# A nanobody against an XRE family transcriptional regulator

Our target is an XRE family transcriptional regulator from Bacteroidales.

Here is its sequence: MNSEKDYPADTKKLRDYMFNLRYCEYNTTRKLLVEACMVPGYTFNNWLSGTARIPELAKQKINEVTGKQIF

And here is our starting nanobody, numbered sequentially along the chain: QVQLVESGGGPVEAGGSLRLSCAASGRTDNILFMAWFRQAPGKEREFLSVLNLYHGGTSIADSVKGRFTMSRDPAKITVYLQMNGLKPEDTAVYYCAAKDIFGDVDPDDPSSYGDWGQGTQVTVSS

Every structure and every change in binding here is computed, and none is confirmed by measurement.

## CDR3 and the edge of CDR1

Let's begin with two replacements in the binder's CDR3, I101->R and D104->Y. In the starting design, our first baseline, I101 rests against target F19, L48 and S49, and D104 against target N27. Introduced into the baseline, the pair produces a large predicted loss in binding. No reliable bound structure emerges, so we have no new contacts to inspect. A charged arginine may be ill suited to that mostly hydrophobic patch, but we can't separate its effect from the tyrosine's.

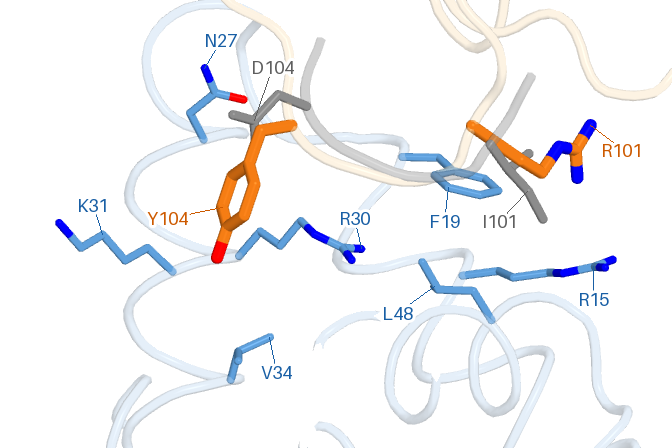
I101->R and D104->Y, with old side chains in gray, new ones in orange, and target residues, including F19, N27 and L48, in blue. Here and below, any dashes link polar atoms that lie close in one sampled model; only those that persist from model to model count as bonds in the text.

Next comes D29->S in CDR1, where the aspartate has no lasting contact with the target. The replacement makes predicted binding essentially no different. The serine only grazes target R15, so in this pose there seems little to gain or lose.

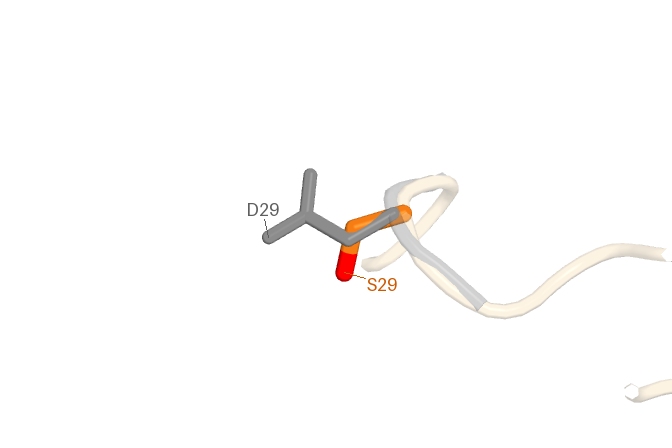
D29->S, with no target residue near enough to be drawn.

Back in CDR3, we have G103->P with D106->V. The glycine brushes target Y26, R30 and N45, while the aspartate has no regular partner. By the model's reckoning, this design is a far weaker binder than the baseline. It can't be placed on the target with any certainty. Proline may forbid a loop shape that glycine allows, though the valine could also be responsible.

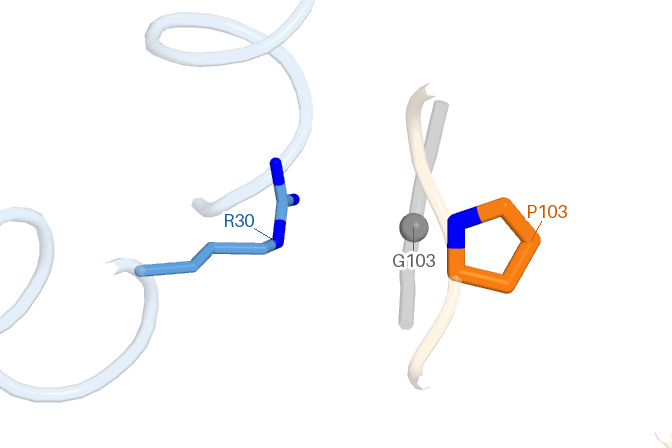
G103->P beside target R30.

## CDR1 and CDR2, facing target residues 7 to 23

Now consider N52->Q in CDR2, where the asparagine hydrogen-bonds to the backbone of target F19. If we make this replacement, the target is predicted to find the binder a tighter partner, and this becomes our baseline. Glutamine, one methylene longer, bonds to the backbone of target F19, L21 and Y23, and that reach probably explains the gain. The pose also shifts: binder D29 now hydrogen-bonds to target Y7 and, through its own backbone, to target R15, while binder L32 meets target Y26.

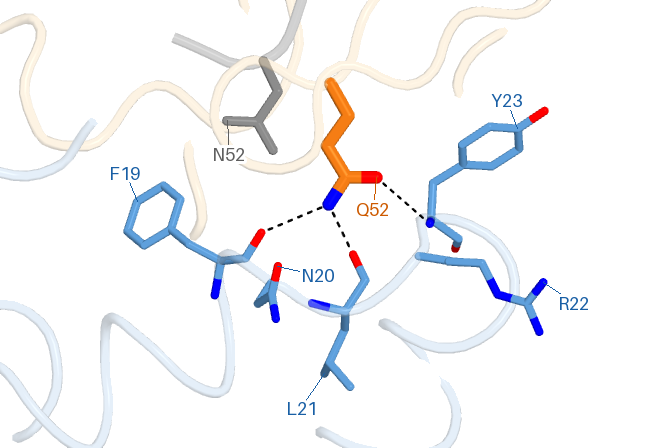
N52->Q along the target stretch from F19 to Y23.

We return to D29->S, with the aspartate now bonded to target Y7 and R15. On this baseline, the replacement produces a large loss in computed binding. Serine keeps those bonds, although binder V105 loses its packing against target Y26. The local contacts don't explain the drop; perhaps the negative charge matters near target R15. Notice that a replacement tolerated in one pose can be costly in another.

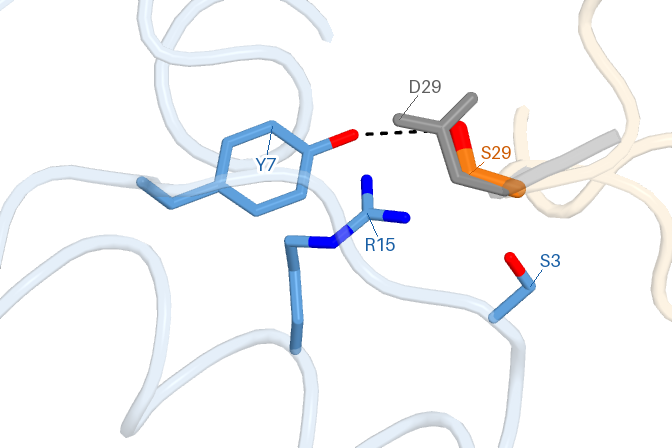
D29->S with target S3, Y7 and R15.

The next design pairs D29->S with D104->Q, changing both the aspartate bonded to target Y7 and R15 and the one lying against target N27. Together they make predicted binding much weaker. S29 retains the hydrogen bonds, and Q104 still lies against N27. Since the serine alone does comparable damage, we learn only that the glutamine doesn't rescue it.

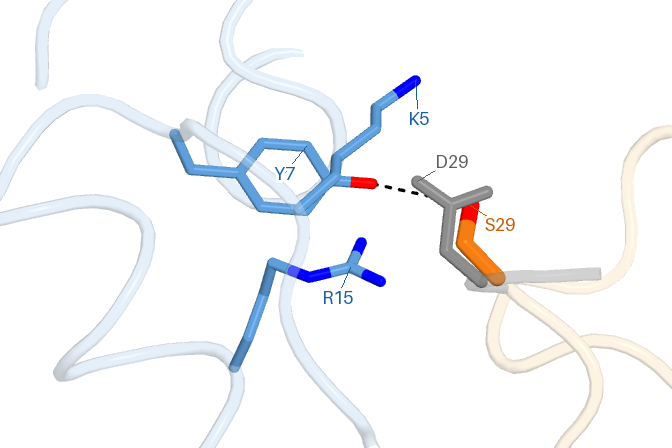
D29->S with target K5, Y7 and R15.

Now D29->S comes with H55->N. The aspartate's partners are again target Y7 and R15, and the CDR2 histidine leans on target N20. The model rates this design a weaker binder than the baseline. S29 keeps only its backbone bond to R15, and N55 skims target N20, L21 and R22. The loss is milder than with the serine alone, so the asparagine may offset some of it, though the contacts don't show how.

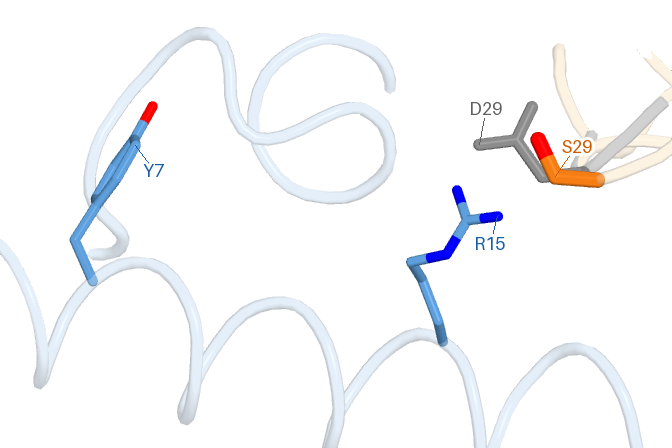
D29->S near target Y7 and R15.

## CDR1 and CDR3, around the target's aromatic residues

Take F33->I in CDR1 together with D104->Q. The phenylalanine sits against target Y23, and the aspartate against target N27. With both engineered in, the target is expected to find this binder a far tighter partner, so we carry both forward. The new residues keep the same neighbours, while binder V50 gains packing against target Y23, and binder Q52 against target R22. A smaller residue at 33 may let CDR2 settle closer, or removing the charge at 104 may help. Neither replacement is tested alone, so we can't assign the credit.

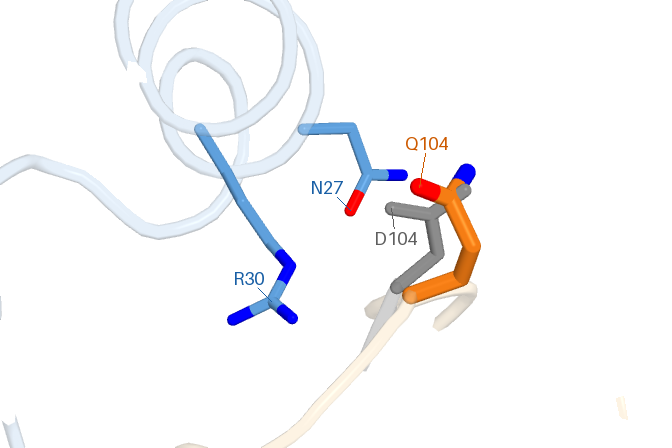
D104->Q beside target N27 and R30.

What about R27->E, a charge reversal at a binder CDR1 position with no persistent target contact? Introduced into the baseline, it produces no net change in predicted binding, and we keep the arginine. The glutamate finds no partner either, which suggests this position is too peripheral for its charge to matter much.

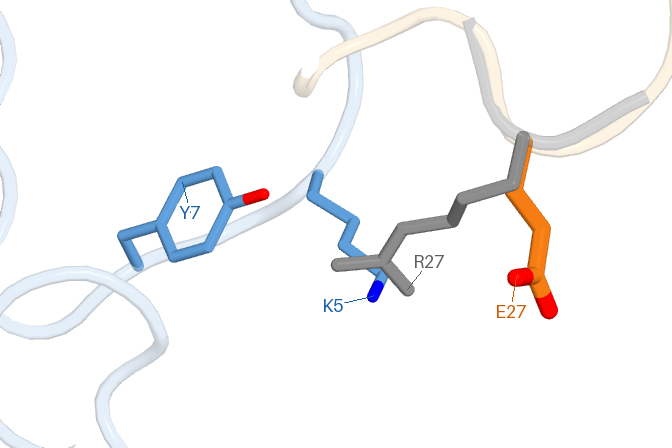
R27->E with target K5 and Y7.

Then there is F102->S, at a CDR3 ring that lies across target N45, L48 and S49. This makes modelled binding much weaker. Serine has only glancing contact with target R30 and N45. Binder I101 trades target M18 for N45 and R30, and farther away, binder D29 and Y54 lose target Y7 and M1, respectively. The ring probably supplies buried surface that steadies the wider interface.

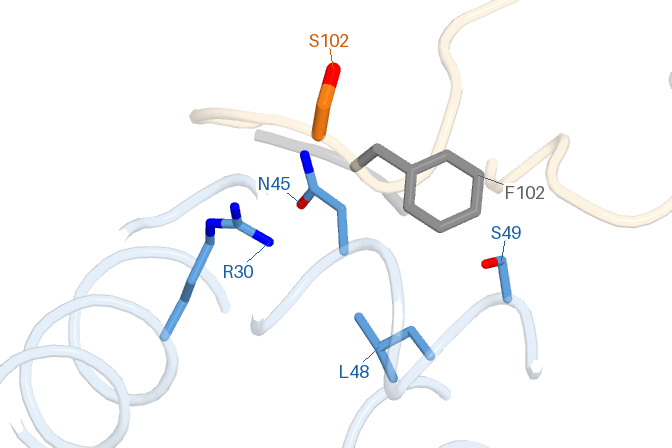
F102->S among target R30, N45, L48 and S49.

Next door, I101->Y is combined with D29->S. The isoleucine nestles among target M18, F19, Y26 and L48, with a backbone bond to Y26, and the aspartate bonds to target Y7 and R15. By the model's reckoning, this design binds far more weakly than the baseline. Y101 keeps the backbone bond, hydrogen-bonds to target R15 and touches F19, L48 and S49, but no longer packs against M18 or Y26. Binder S29 disengages, binder N30 loses target R15, and the CDR2 contacts rearrange. Tyrosine may be too bulky here, but the serine could account for the loss by itself.

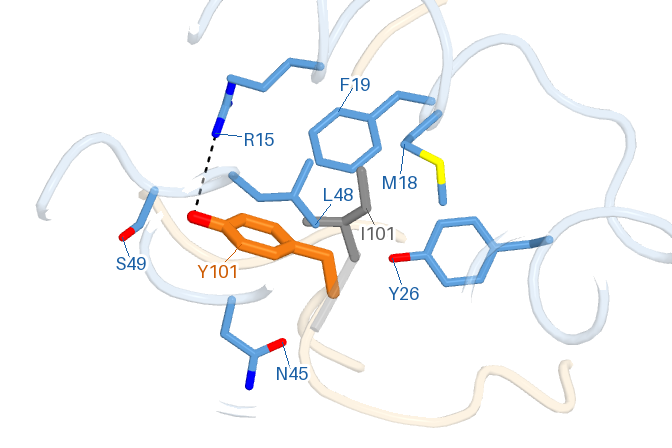
I101->Y among target R15, M18, F19, Y26 and L48.

We move to L32->Y in CDR1, where the leucine touches target F19 and Y26. If this is engineered in, the target is predicted to find the binder a tighter partner, and we adopt it as the baseline. Tyrosine keeps those neighbours, adds packing against target Y23, and hydrogen-bonds to the backbone of target L21 and Y23. The likely advantage is its dual chemistry: a ring for the aromatic surroundings and a hydroxyl for the exposed backbone.

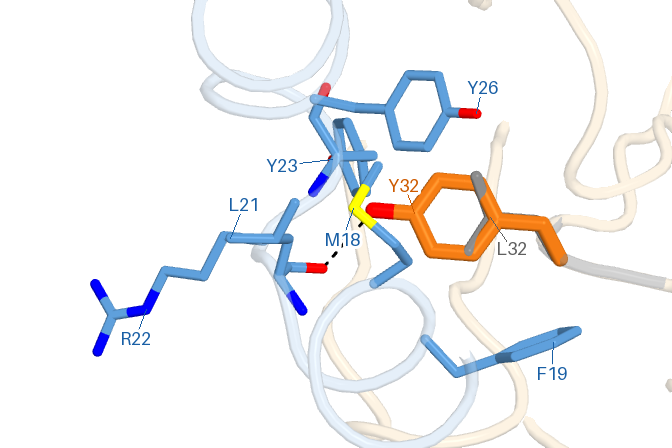
L32->Y with target F19, L21, Y23 and Y26.

F102->Y adds a hydroxyl to the binder ring that covers target N45, L48 and S49. It produces no appreciable change in computed binding, so phenylalanine stays. Tyrosine covers the same residues, and binder D29 picks up a backbone bond to target N2 without evident benefit. The ring appears to be what counts here, since the hydroxyl finds no bonding partner.

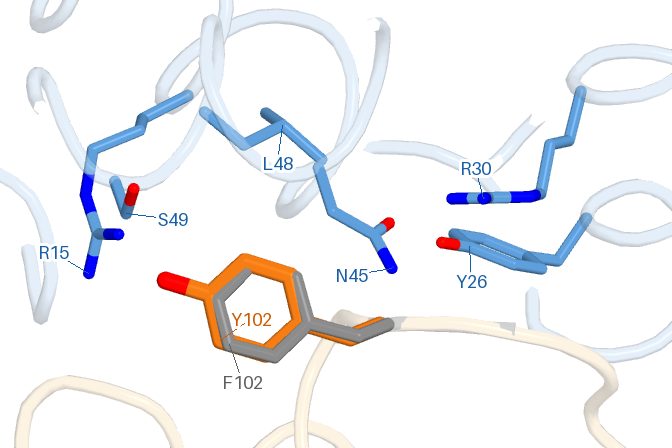
F102->Y against target N45, L48 and S49.

## CDR2 and CDR3, on either side of target Y23

Now we combine D29->S with Q52->N. The aspartate bonds to target Y7 and R15; the glutamine bonds to the backbone of target F19, L21 and Y23 and rests against R22 and Y23. The pair makes predicted binding much weaker. The pose shifts, N52 reaches only the F19 backbone, and S29 just brushes R15. Binder Y32 also loses its bonds to the target backbone, although binder Y54 and I101 gain some packing. This fits the idea that glutamine's length sets the pose, but the serine may share the blame.

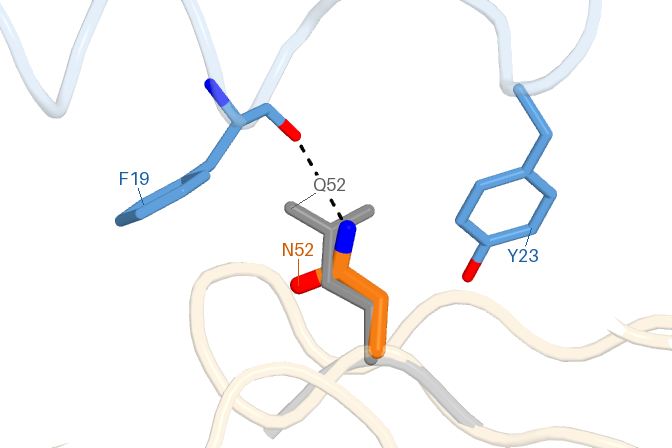
Q52->N near target F19 and Y23, with the old binder laid onto the new pose.

Y54->G removes a CDR2 side chain that lies against target M1 and F19. The model judges this design about as good a binder as the baseline, which stays as it is. Glycine makes no sustained contact, so the tyrosine's packing apparently adds little. A visible contact isn't necessarily an important one.

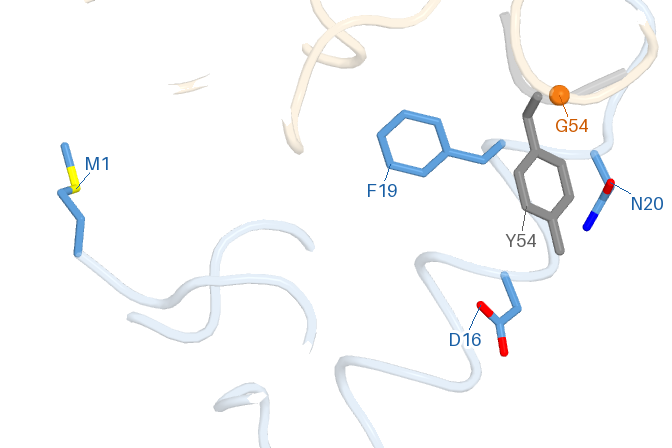
Y54->G with target M1, D16, F19 and N20.

Q104->S shortens the binder side chain resting on target N27. With this replacement, the target is expected to find the binder an essentially unchanged partner, and we retain glutamine. Serine hardly reaches N27, suggesting that packing from this position contributes little.

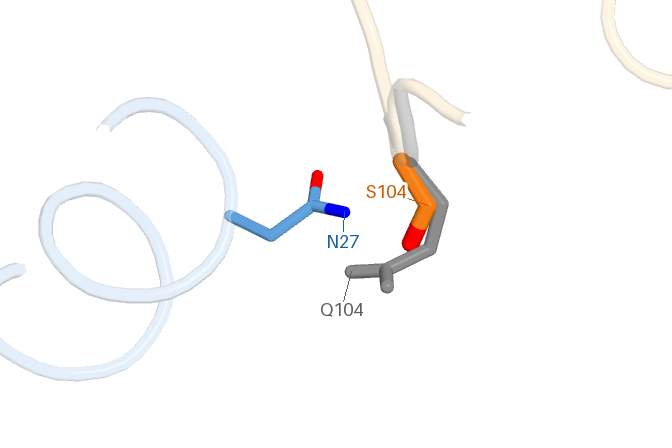
Q104->S beside target N27.

Here are G103->P and P107->I, both in CDR3. The glycine lightly touches target Y26, N27, R30 and N45, and the proline sits against target Y23. Introduced into the baseline, they produce a large predicted loss in binding. The model offers no trustworthy complex from which to read contacts. Both designs with proline at 103 end this way, which points toward a need for glycine's flexibility or small size, although each carries a second replacement.

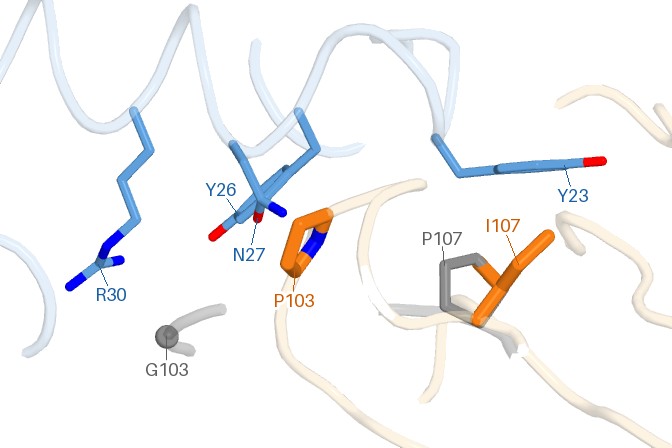
G103->P and P107->I, laid onto the earlier design's pose, with target Y23, Y26, N27 and R30.

With Q52->Y, a ring replaces the glutamine that bonds to the backbone of target F19, L21 and Y23 and packs against R22 and Y23. This makes computed binding weaker. Tyrosine lies along target L21, R22 and Y23 but bonds only to the Y23 backbone. Binder I33 loses target Y23, while binder Y32 and S59 gain hydrogen bonds. A slender amide that both donates and accepts bonds probably suits this backbone better.

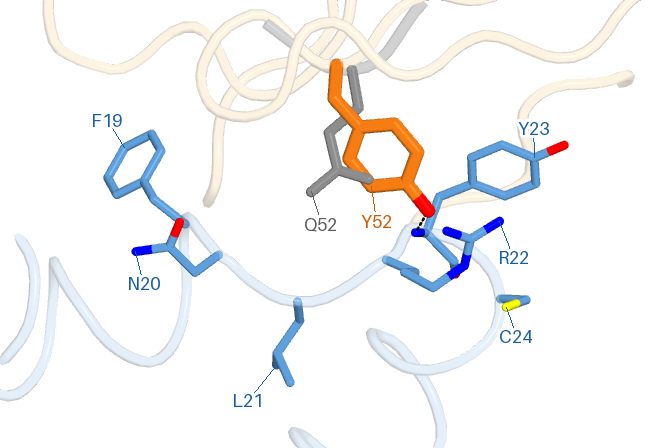
Q52->Y along the target stretch from F19 to C24.

Now take I33->A with V105->L. The isoleucine touches target Y23; the valine touches target Y26 and bonds through its backbone to target N27. By the model's reckoning, this design is a weaker binder than the baseline. A33 falls out of contact, and L105 keeps its backbone bond but moves from Y26 to Y23. Binder V50 and Q52 stop packing against Y23, and binder D106 loses a bond to N27. Alanine may be too small, leucine too large, or both.

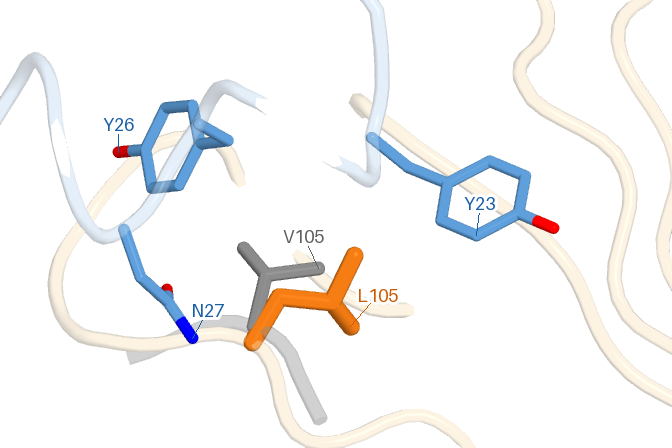
V105->L with target Y23, Y26 and N27.

## The interface as a whole

Our best design carries L32->Y, F33->I, N52->Q and D104->Q. It is predicted to bind far better than the start, and its interface is modelled with confidence.

Here is its sequence: QVQLVESGGGPVEAGGSLRLSCAASGRTDNIYIMAWFRQAPGKEREFLSVLQLYHGGTSIADSVKGRFTMSRDPAKITVYLQMNGLKPEDTAVYYCAAKDIFGQVDPDDPSSYGDWGQGTQVTVSS

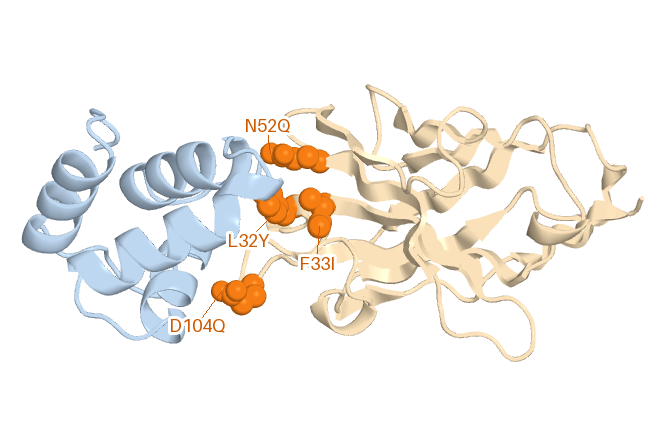
The final complex, with the target in pale blue, the binder in pale orange, and side chains that differ from the start as orange spheres.

So what does this target want? The predictions favor hydrogen bonds to its backbone at F19, L21 and Y23, supplied by glutamine at binder position 52 and tyrosine at 32. Around target Y23 and Y26, they favor moderately sized nonpolar side chains, as in binder I33, V50, V105 and P107, though none of these is tested alone. In CDR3, they favor an aromatic ring at 102 against target N45, L48 and S49 and, less certainly, isoleucine at 101 and glycine at 103. Once Q52 is in place, they also favor aspartate at binder position 29, near target Y7 and R15.

Binder positions 27, 54 and 104 look more forgiving. What the predictions discourage is serine at 29 in this pose, a shorter or bulkier residue at 52, and loss of the ring at 102. On the weaker evidence of paired replacements, they also argue against arginine or tyrosine at 101 and proline at 103.